Shaping a Minibinder for an HxlR Family Regulator

A leucine projects from a helix of the target, an HxlR family transcriptional regulator from Paenibacillus, just where the first and third helices of an 87-residue minibinder come to rest. All structures and binding effects described here are computed, and none has been measured.

Target sequence: MSEHSEHNEEYEVCTEVIGEVLKIVAVKRAVHVIGELHDGPQRFNRLRRNLGNISTQSLTVILRHLEQNGIIQRQVMPTMPVTVEYSLTEQGREFEDVLNVIHDWGASRREHRTSLGKASSLSEK

Starting binder: PSEAEREAYLRQKYVDLLRFFHGQIVRHLNPFKAEGKDPAKVARLEELLDEFAAYIEAVAANKLDSDDDAPGQALWGERMQLLQELN

Backbone model:
Amino acid sequence: MSEHSEHNEEYEVCTEVIGEVLKIVAVKRAVHVIGELHDGPQRFNRLRRNLGNISTQSLTVILRHLEQNGIIQRQVMPTMPVTVEYSLTEQGREFEDVLNVIHDWGASRREHRTSLGKASSLSEK
Amino acid sequence: PSEAEREAYLRQKYVDLLRFFHGQIVRHLNPFKAEGKDPAKVARLEELLDEFAAYIEAVAANKLDSDDDAPGQALWGERMQLLQELN
């Protein structure tokens, strides 16, 4: 009786982790914003320009979403005038490592499929 | 690289992520299908996976620029809730 409950708990933990990752990337350009912050903090208008002049409303939604999920942080700098910068948190850097592994694996799988398709096409025709 | 080439690269990176997680959800669902466990929830999740696949292809084809946030968020929210309930 109890052993089956333990297995269900392990599934529940895995499902929760999957859900957390998918929630973070539910917003289409979340990956773009994370990538732009890889090299350091940026102000809002710089992010806008680096993202192909994304609308102010769209970028505000993305930044709020990523902040609420702990991926980025907002810092008010004591400059004159006051400036606000966005940067990756430690969790955000770890999440980017996961994204890069997935991307590398996806690229590798596409190369494998292309090689198989190319070889099959050449041999058939 | 041009701005269009950079956008296509980043879109492909997003598509890769979505396809990876689509595959993970399918693999997570397979044992429940094989055992016939919770067939109504499995059927509902398969419908949502088909909608997810359609969303992924629309993103890859750059067809969601005007609607890119709302359908995806709703789809992922319900999917995650059903996966948690299934466990």
């Amino acid at each position: 009786m109890s052993e089956h409950s333990e297995h269900n708990e392990e599934y529940e933990v895995c499902t929760e982790v999957i859900g957390e990752v998918l929630k973070i990337v539910a917003v289409k350009r979340a990956v773009h914003v994370i990538g732009e912050l890889h090299d350091g903090p940026q102000r809002f208008n710089r992010l806008r320009r680096n993202l192909g002049n994304i609308s102010t409303q769209s970028l505000t939604v993305i930044l709020r979403h990523l902040e609420q999920n702990g991926i980025i942080q907002r810092q008010v700098m004591p400059t004159m005038p006051v400036t606000v910068e966005y940067s990756l948190t430690e969790q955000g850097r770890e999440f980017e490592d996961v994204l890069n592994v997935i991307h590398d694996w996806g690229a590798s799988r596409r190369e494998h499929r292309t090689s198989l398709g190319k070889a099959s096409s050449l041999s058939e025709k | 690289p041009s701005e269009a080439e950079r956008e296509a690269y980043l879109r492909q990176k997003y598509v890769d992520l979505l396809r990876f997680f689509h595959g993970q959800i399918v693999r997570h669902l397979n044992p429940f299908k094989a055992e016939g466990k919770d067939p109504a929830k499995v059927a509902r999740l398969e419908e949502l996976l088909d909608e997810f696949a359609a969303y992924i292809e629309a993103v890859a084809a750059n067809k969601l620029d005007s609607d890119d946030d709302a359908p995806g968020q709703a789809l992922w929210g319900e999917r995650m809730q059903l996966l948690q309930e299934l466990n």

That leucine is target L22. Each step makes one or more mutations in the template, the best binder so far.

Step 1 is D16->T/D69->E/W76->I. Binder D16 hydrogen-bonds to target H103 and pairs with R110, binder D69 grazes target V27 and K28, and binder W76 covers target L22 and A26. The combination is predicted to be very harmful. No reliable complex emerges, perhaps because polar and nonpolar contacts are disturbed together.

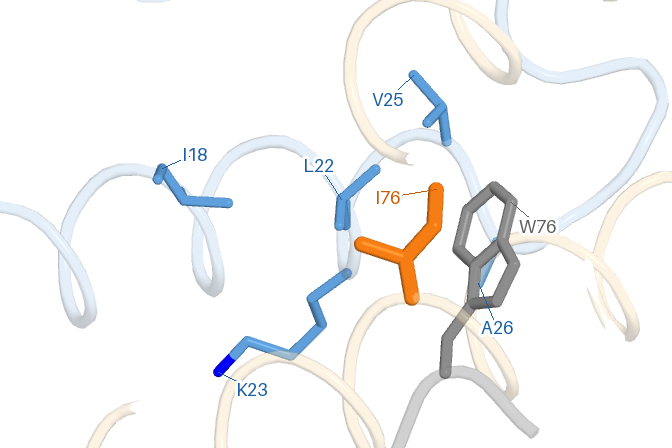
W76->I overlaid on the template's pose near target L22 and A26, with the old side chain gray, the new one orange and target residues blue. Throughout, dashed lines are the polar contacts of just the one model drawn; some don't hold up in repeat predictions, and the text doesn't count them.

Step 2, R11->H/H28->Q, replaces an arginine that brushes target H32 and a histidine resting on target Y11. Severe harm is predicted here too. The binder cannot be placed with confidence, and neither mutation can be singled out.

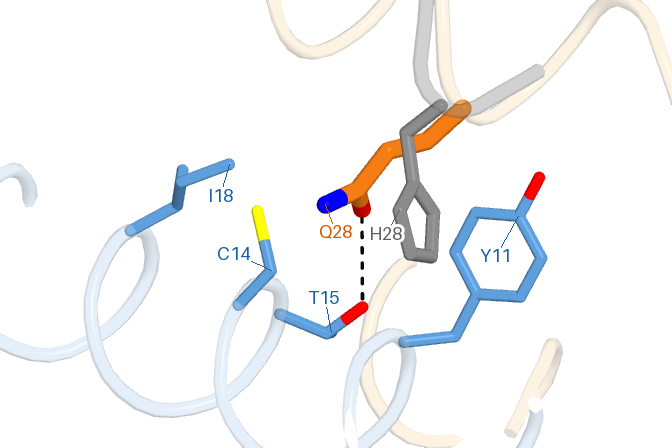
H28->Q near target Y11, T15 and I18.

In step 3, L10->Y/W76->F, the leucine lies against target H32 and the tryptophan against target L22 and A26. The pair is predicted to be helpful and enters the template. Binder F76 keeps the tryptophan's partners, while Y10 spans target H32 and G35. Either the longer reach or the smaller ring could be responsible.

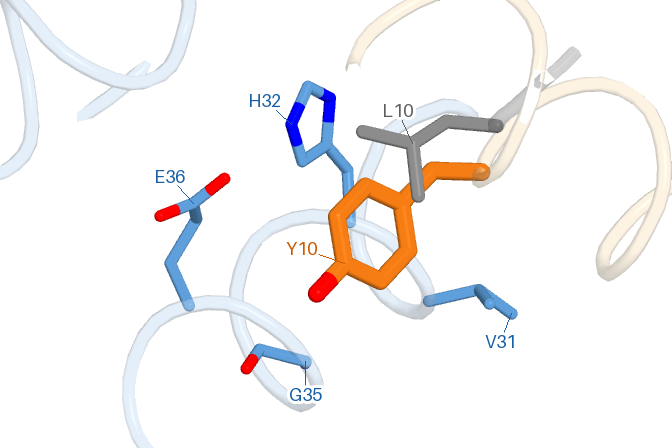
L10->Y near target H32, G35 and E36.

Step 4, P31->K, changes a first-helix proline with no lasting target contact. This is predicted to be helpful and is carried forward. The lysine forms a salt bridge with target E12, and binder F20 and Q24 gain contacts with target V13. Charge pairing probably contributes, as may relieving the helix of a proline.

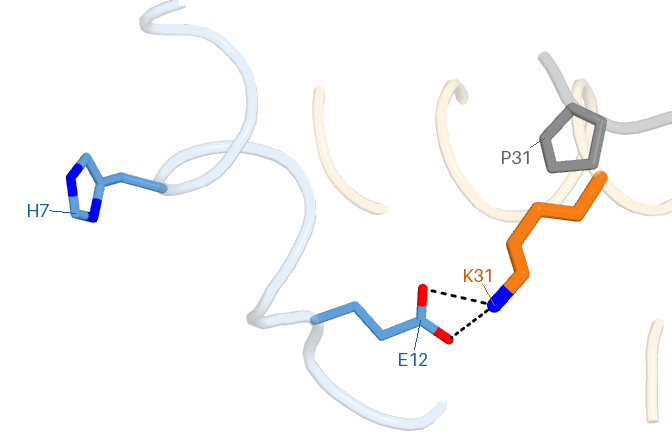
P31->K near target H7 and E12.

Step 5 makes R27->Q, where the arginine leans on target E9. The mutation is predicted to be harmless, but the template stays. Glutamine finds no steady partner, suggesting that this contact is dispensable.

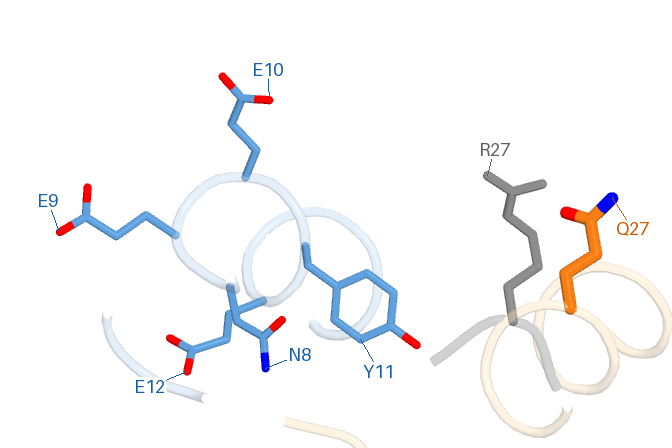
R27->Q beside target residues N8 to E12.

Step 6 is Y14->S/Q24->F. The tyrosine touches target V25 and V31, the glutamine touches target E12, V13 and I18, and they hydrogen-bond to the backbones of V25 and V13, respectively. Replacing both is predicted to be very harmful. Serine only grazes target V31, and phenylalanine retains just target I18. Lost packing and lost hydrogen bonds are both plausible causes.

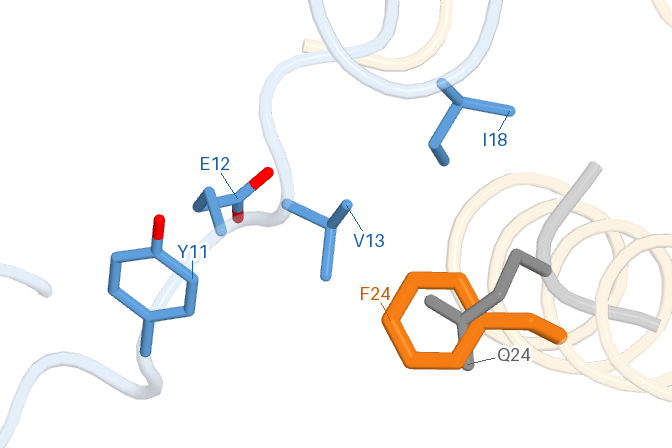
Q24->F near target E12, V13 and I18.

In step 7, F21->A/N87->L, the phenylalanine sits among target V13, I18 and V21, and the asparagine hydrogen-bonds to target T15. The predicted effect is neutral, and neither is kept. Alanine meets target L22, and leucine meets T15. The binder shifts and its D67 engages target K28 and S58, which may offset the missing ring.

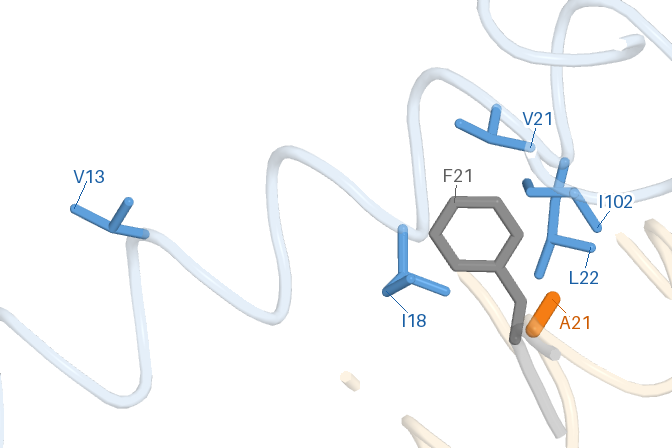
F21->A near target I18, V21 and L22.

Step 8, D16->L/L83->F, alters the aspartate held by target H103 and R110 and a leucine touching target I18. It is predicted to be highly harmful, leaving no dependable pose. Leucine cannot replace the aspartate's polar bonds, although crowding by the new ring could also matter.

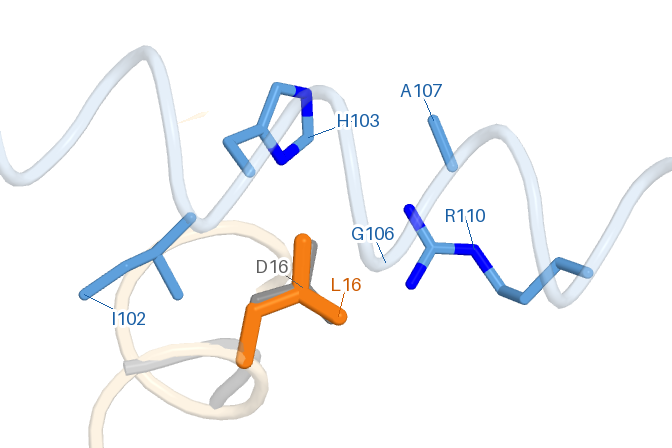
D16->L overlaid on the template's pose near target H103 and R110.

Step 9 makes I25->R at an isoleucine in contact with target I18. This mutation alone is predicted to be very harmful. No convincing complex forms, probably because a long, charged side chain fits poorly in a nonpolar space.

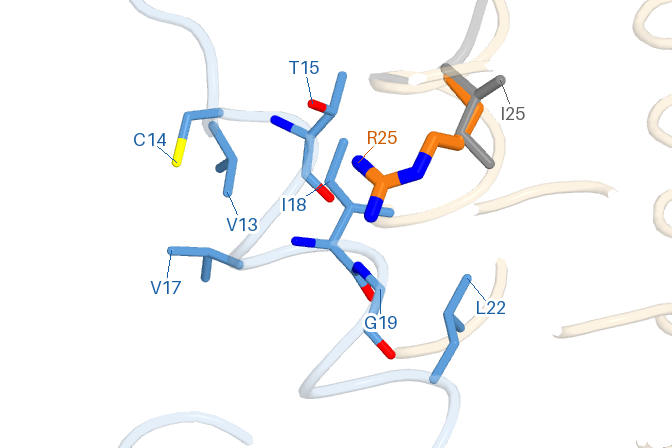
I25->R overlaid on the template's pose near target I18 and L22.

Step 10, A61->P, changes a second-helix alanine that has no steady hold on the target. Substantial harm is predicted. Proline makes no contact either, yet the binder moves and its F20 leaves target V13. Lacking a backbone amide hydrogen, proline may distort the supporting helix.

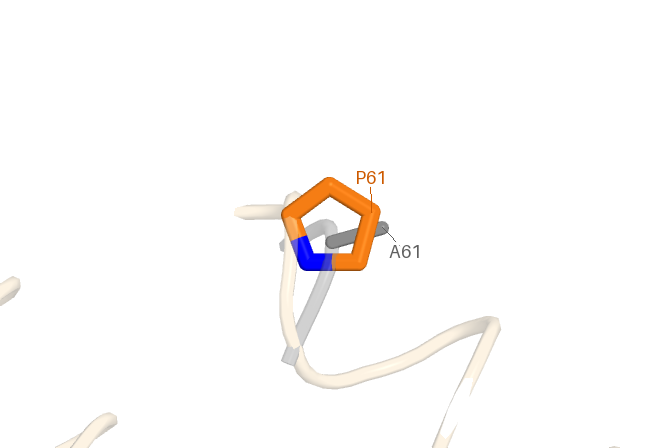
A61->P, with no target residue close enough to draw.

Step 11 is Q24->Y/F76->L, changing the glutamine bonded to the target's V13 backbone and the ring on target L22 and A26. The pair is predicted to be strongly harmful. Tyrosine touches target I18 without that bond, and leucine meets target K23 instead of the ring's partners. Either loss could explain the decline.

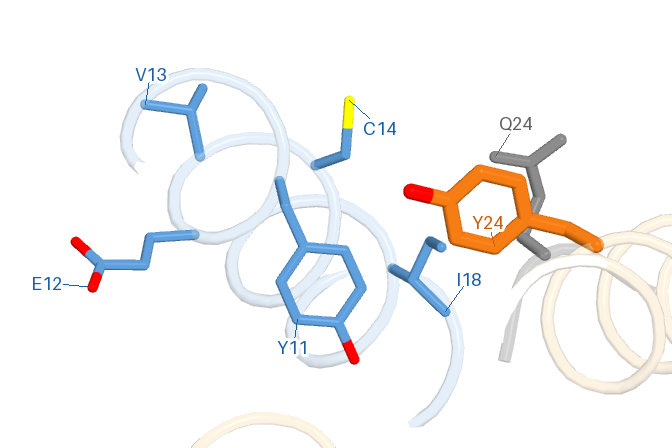
Q24->Y near target E12, V13 and I18.

In step 12, K13->R/F21->H/M80->Q, the lysine engages target N100 and H103, the phenylalanine target V13, I18 and V21, and the methionine target L22. Together the mutations are predicted to be very harmful. The binder has no reliable placement, plausibly because polar groups now face a hydrophobic surface.

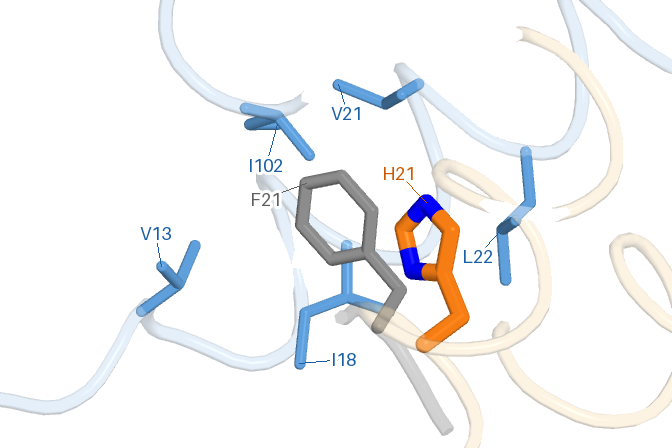
F21->H overlaid on the template's pose near target V13, I18 and V21.

Step 13, Y9->N, replaces a ring lying against target H103. The prediction is again one of severe harm. Asparagine holds no steady contact, the pose changes, and binder F20 and Q24 lose contacts with target V13. The ring may therefore help to position the whole first helix.

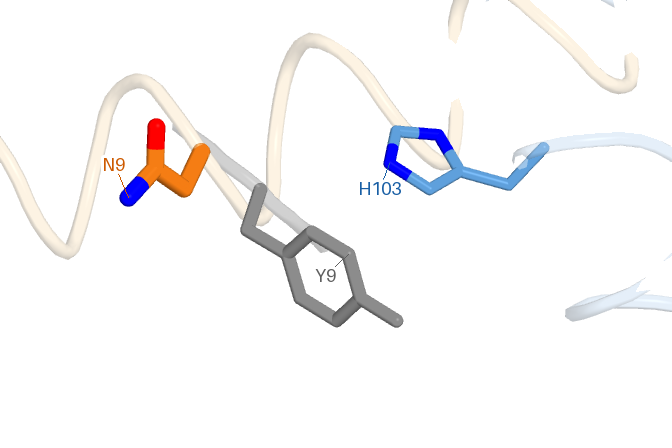
Y9->N beside target H103.

Step 14 is E3->I/G72->T/R79->I. The glutamate hydrogen-bonds to the backbone of target G52, the glycine scarcely reaches target A26, and the arginine has no regular partner. The set is predicted to be very helpful and joins the template. Binder T72 now rests on target A26 and I79 on target L22, while I3 only skims target R49 to G52. Fuller nonpolar coverage by the third helix is a likely reason, though no mutation is tested alone.

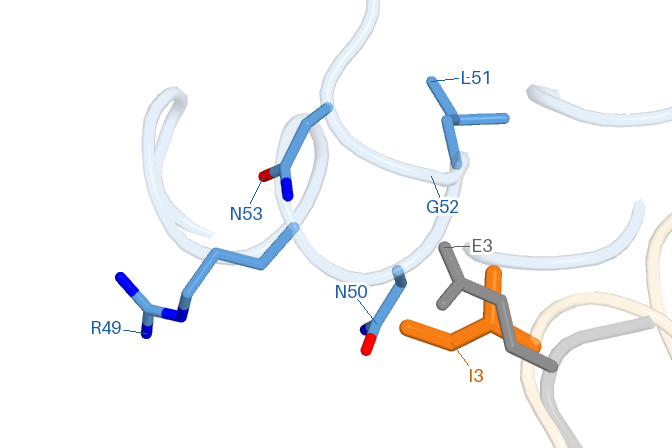
E3->I beside target residues R49 to N53.

Step 15, Y14->F, removes the hydroxyl from a tyrosine that bonds to the target's V25 backbone and touches target V25, K28 and V31. It is predicted to be harmless and is not adopted. The ring still covers V25 and V31, so packing seems to matter more here than the hydrogen bond.

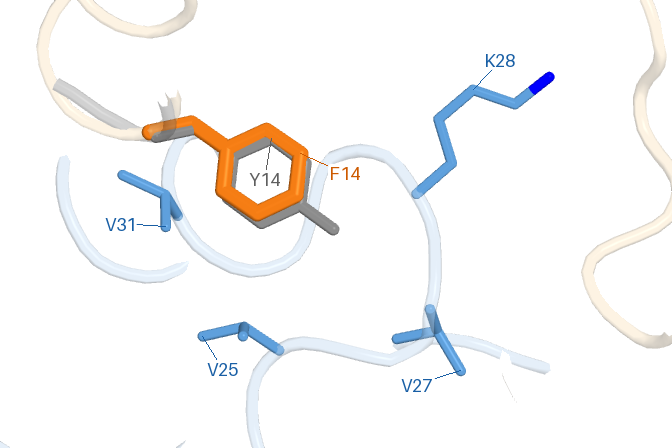
Y14->F near target V25, K28 and V31.

Step 16 makes Y55->W, where the tyrosine lightly touches target K28. Little change is predicted, and the template stands. Tryptophan lies more fully against K28, but that lysine's salt bridge to binder D67 disappears, possibly cancelling the gain.

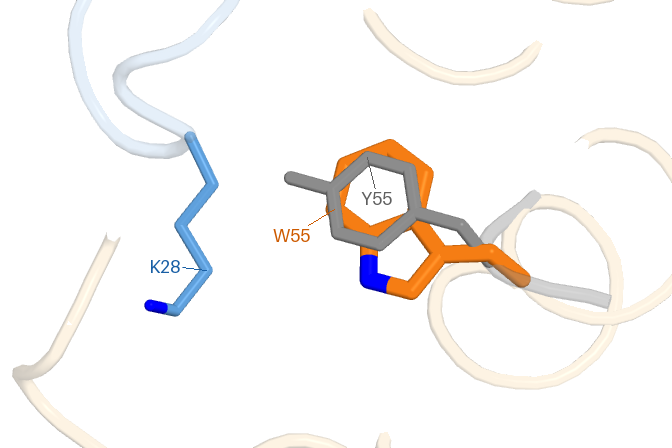
Y55->W beside target K28.

In step 17, R6->K/L17->V, the arginine pairs with target E36 and the leucine nestles among target V21, V25 and L99. The pair is predicted to be harmless, with no gain to carry forward. Lysine preserves the salt bridge and valine meets target L99 and I102, so similar chemistry apparently suffices.

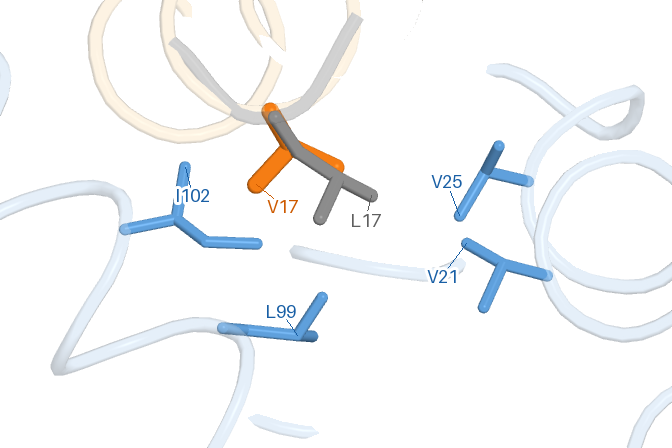
L17->V near target V21, V25, L99 and I102.

The best design is thus the template from step 14, which carries E3->I/L10->Y/P31->K/G72->T/W76->F/R79->I. Its interface is modelled with confidence, and its predicted binding is far better than that of the starting binder.

Final binder: PSIAEREAYYRQKYVDLLRFFHGQIVRHLNKFKAEGKDPAKVARLEELLDEFAAYIEAVAANKLDSDDDAPTQALFGEIMQLLQELN

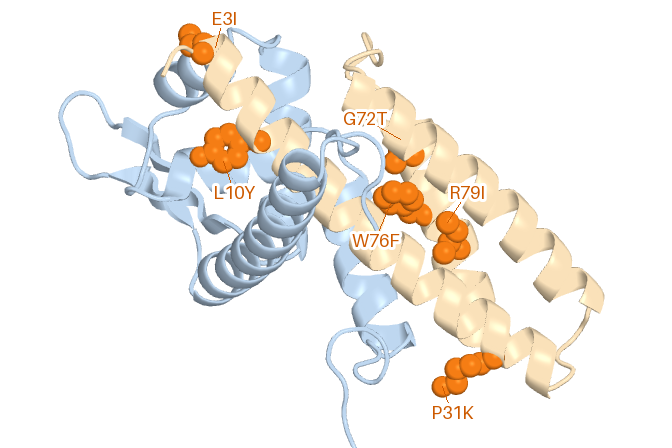
The final complex, with the target pale blue, the binder pale orange and side chains that differ from the start as orange spheres.

For this target, the predictions favor broad nonpolar coverage of its helix from I18 to A26. Binder L17, F21 and I25 supply this from the first helix, and T72, F76, I79, M80 and L83 from the third. Aromatic rings appear to suit binder positions 9, 10, 14 and 76, although only at position 9 is loss of the ring tested alone. Around this core, the favored polar pairings are binder K31 with target E12 and, on the evidence of combined mutations, binder D16 with target H103 and R110 and binder Q24 with the target's V13 backbone.

The predictions disfavor arginine at binder position 25, asparagine at 9 and proline at helical positions 31 and 61. Less certainly, they also argue against aromatic residues at 24, aliphatic residues at 76 and polar replacements at 21 and 80.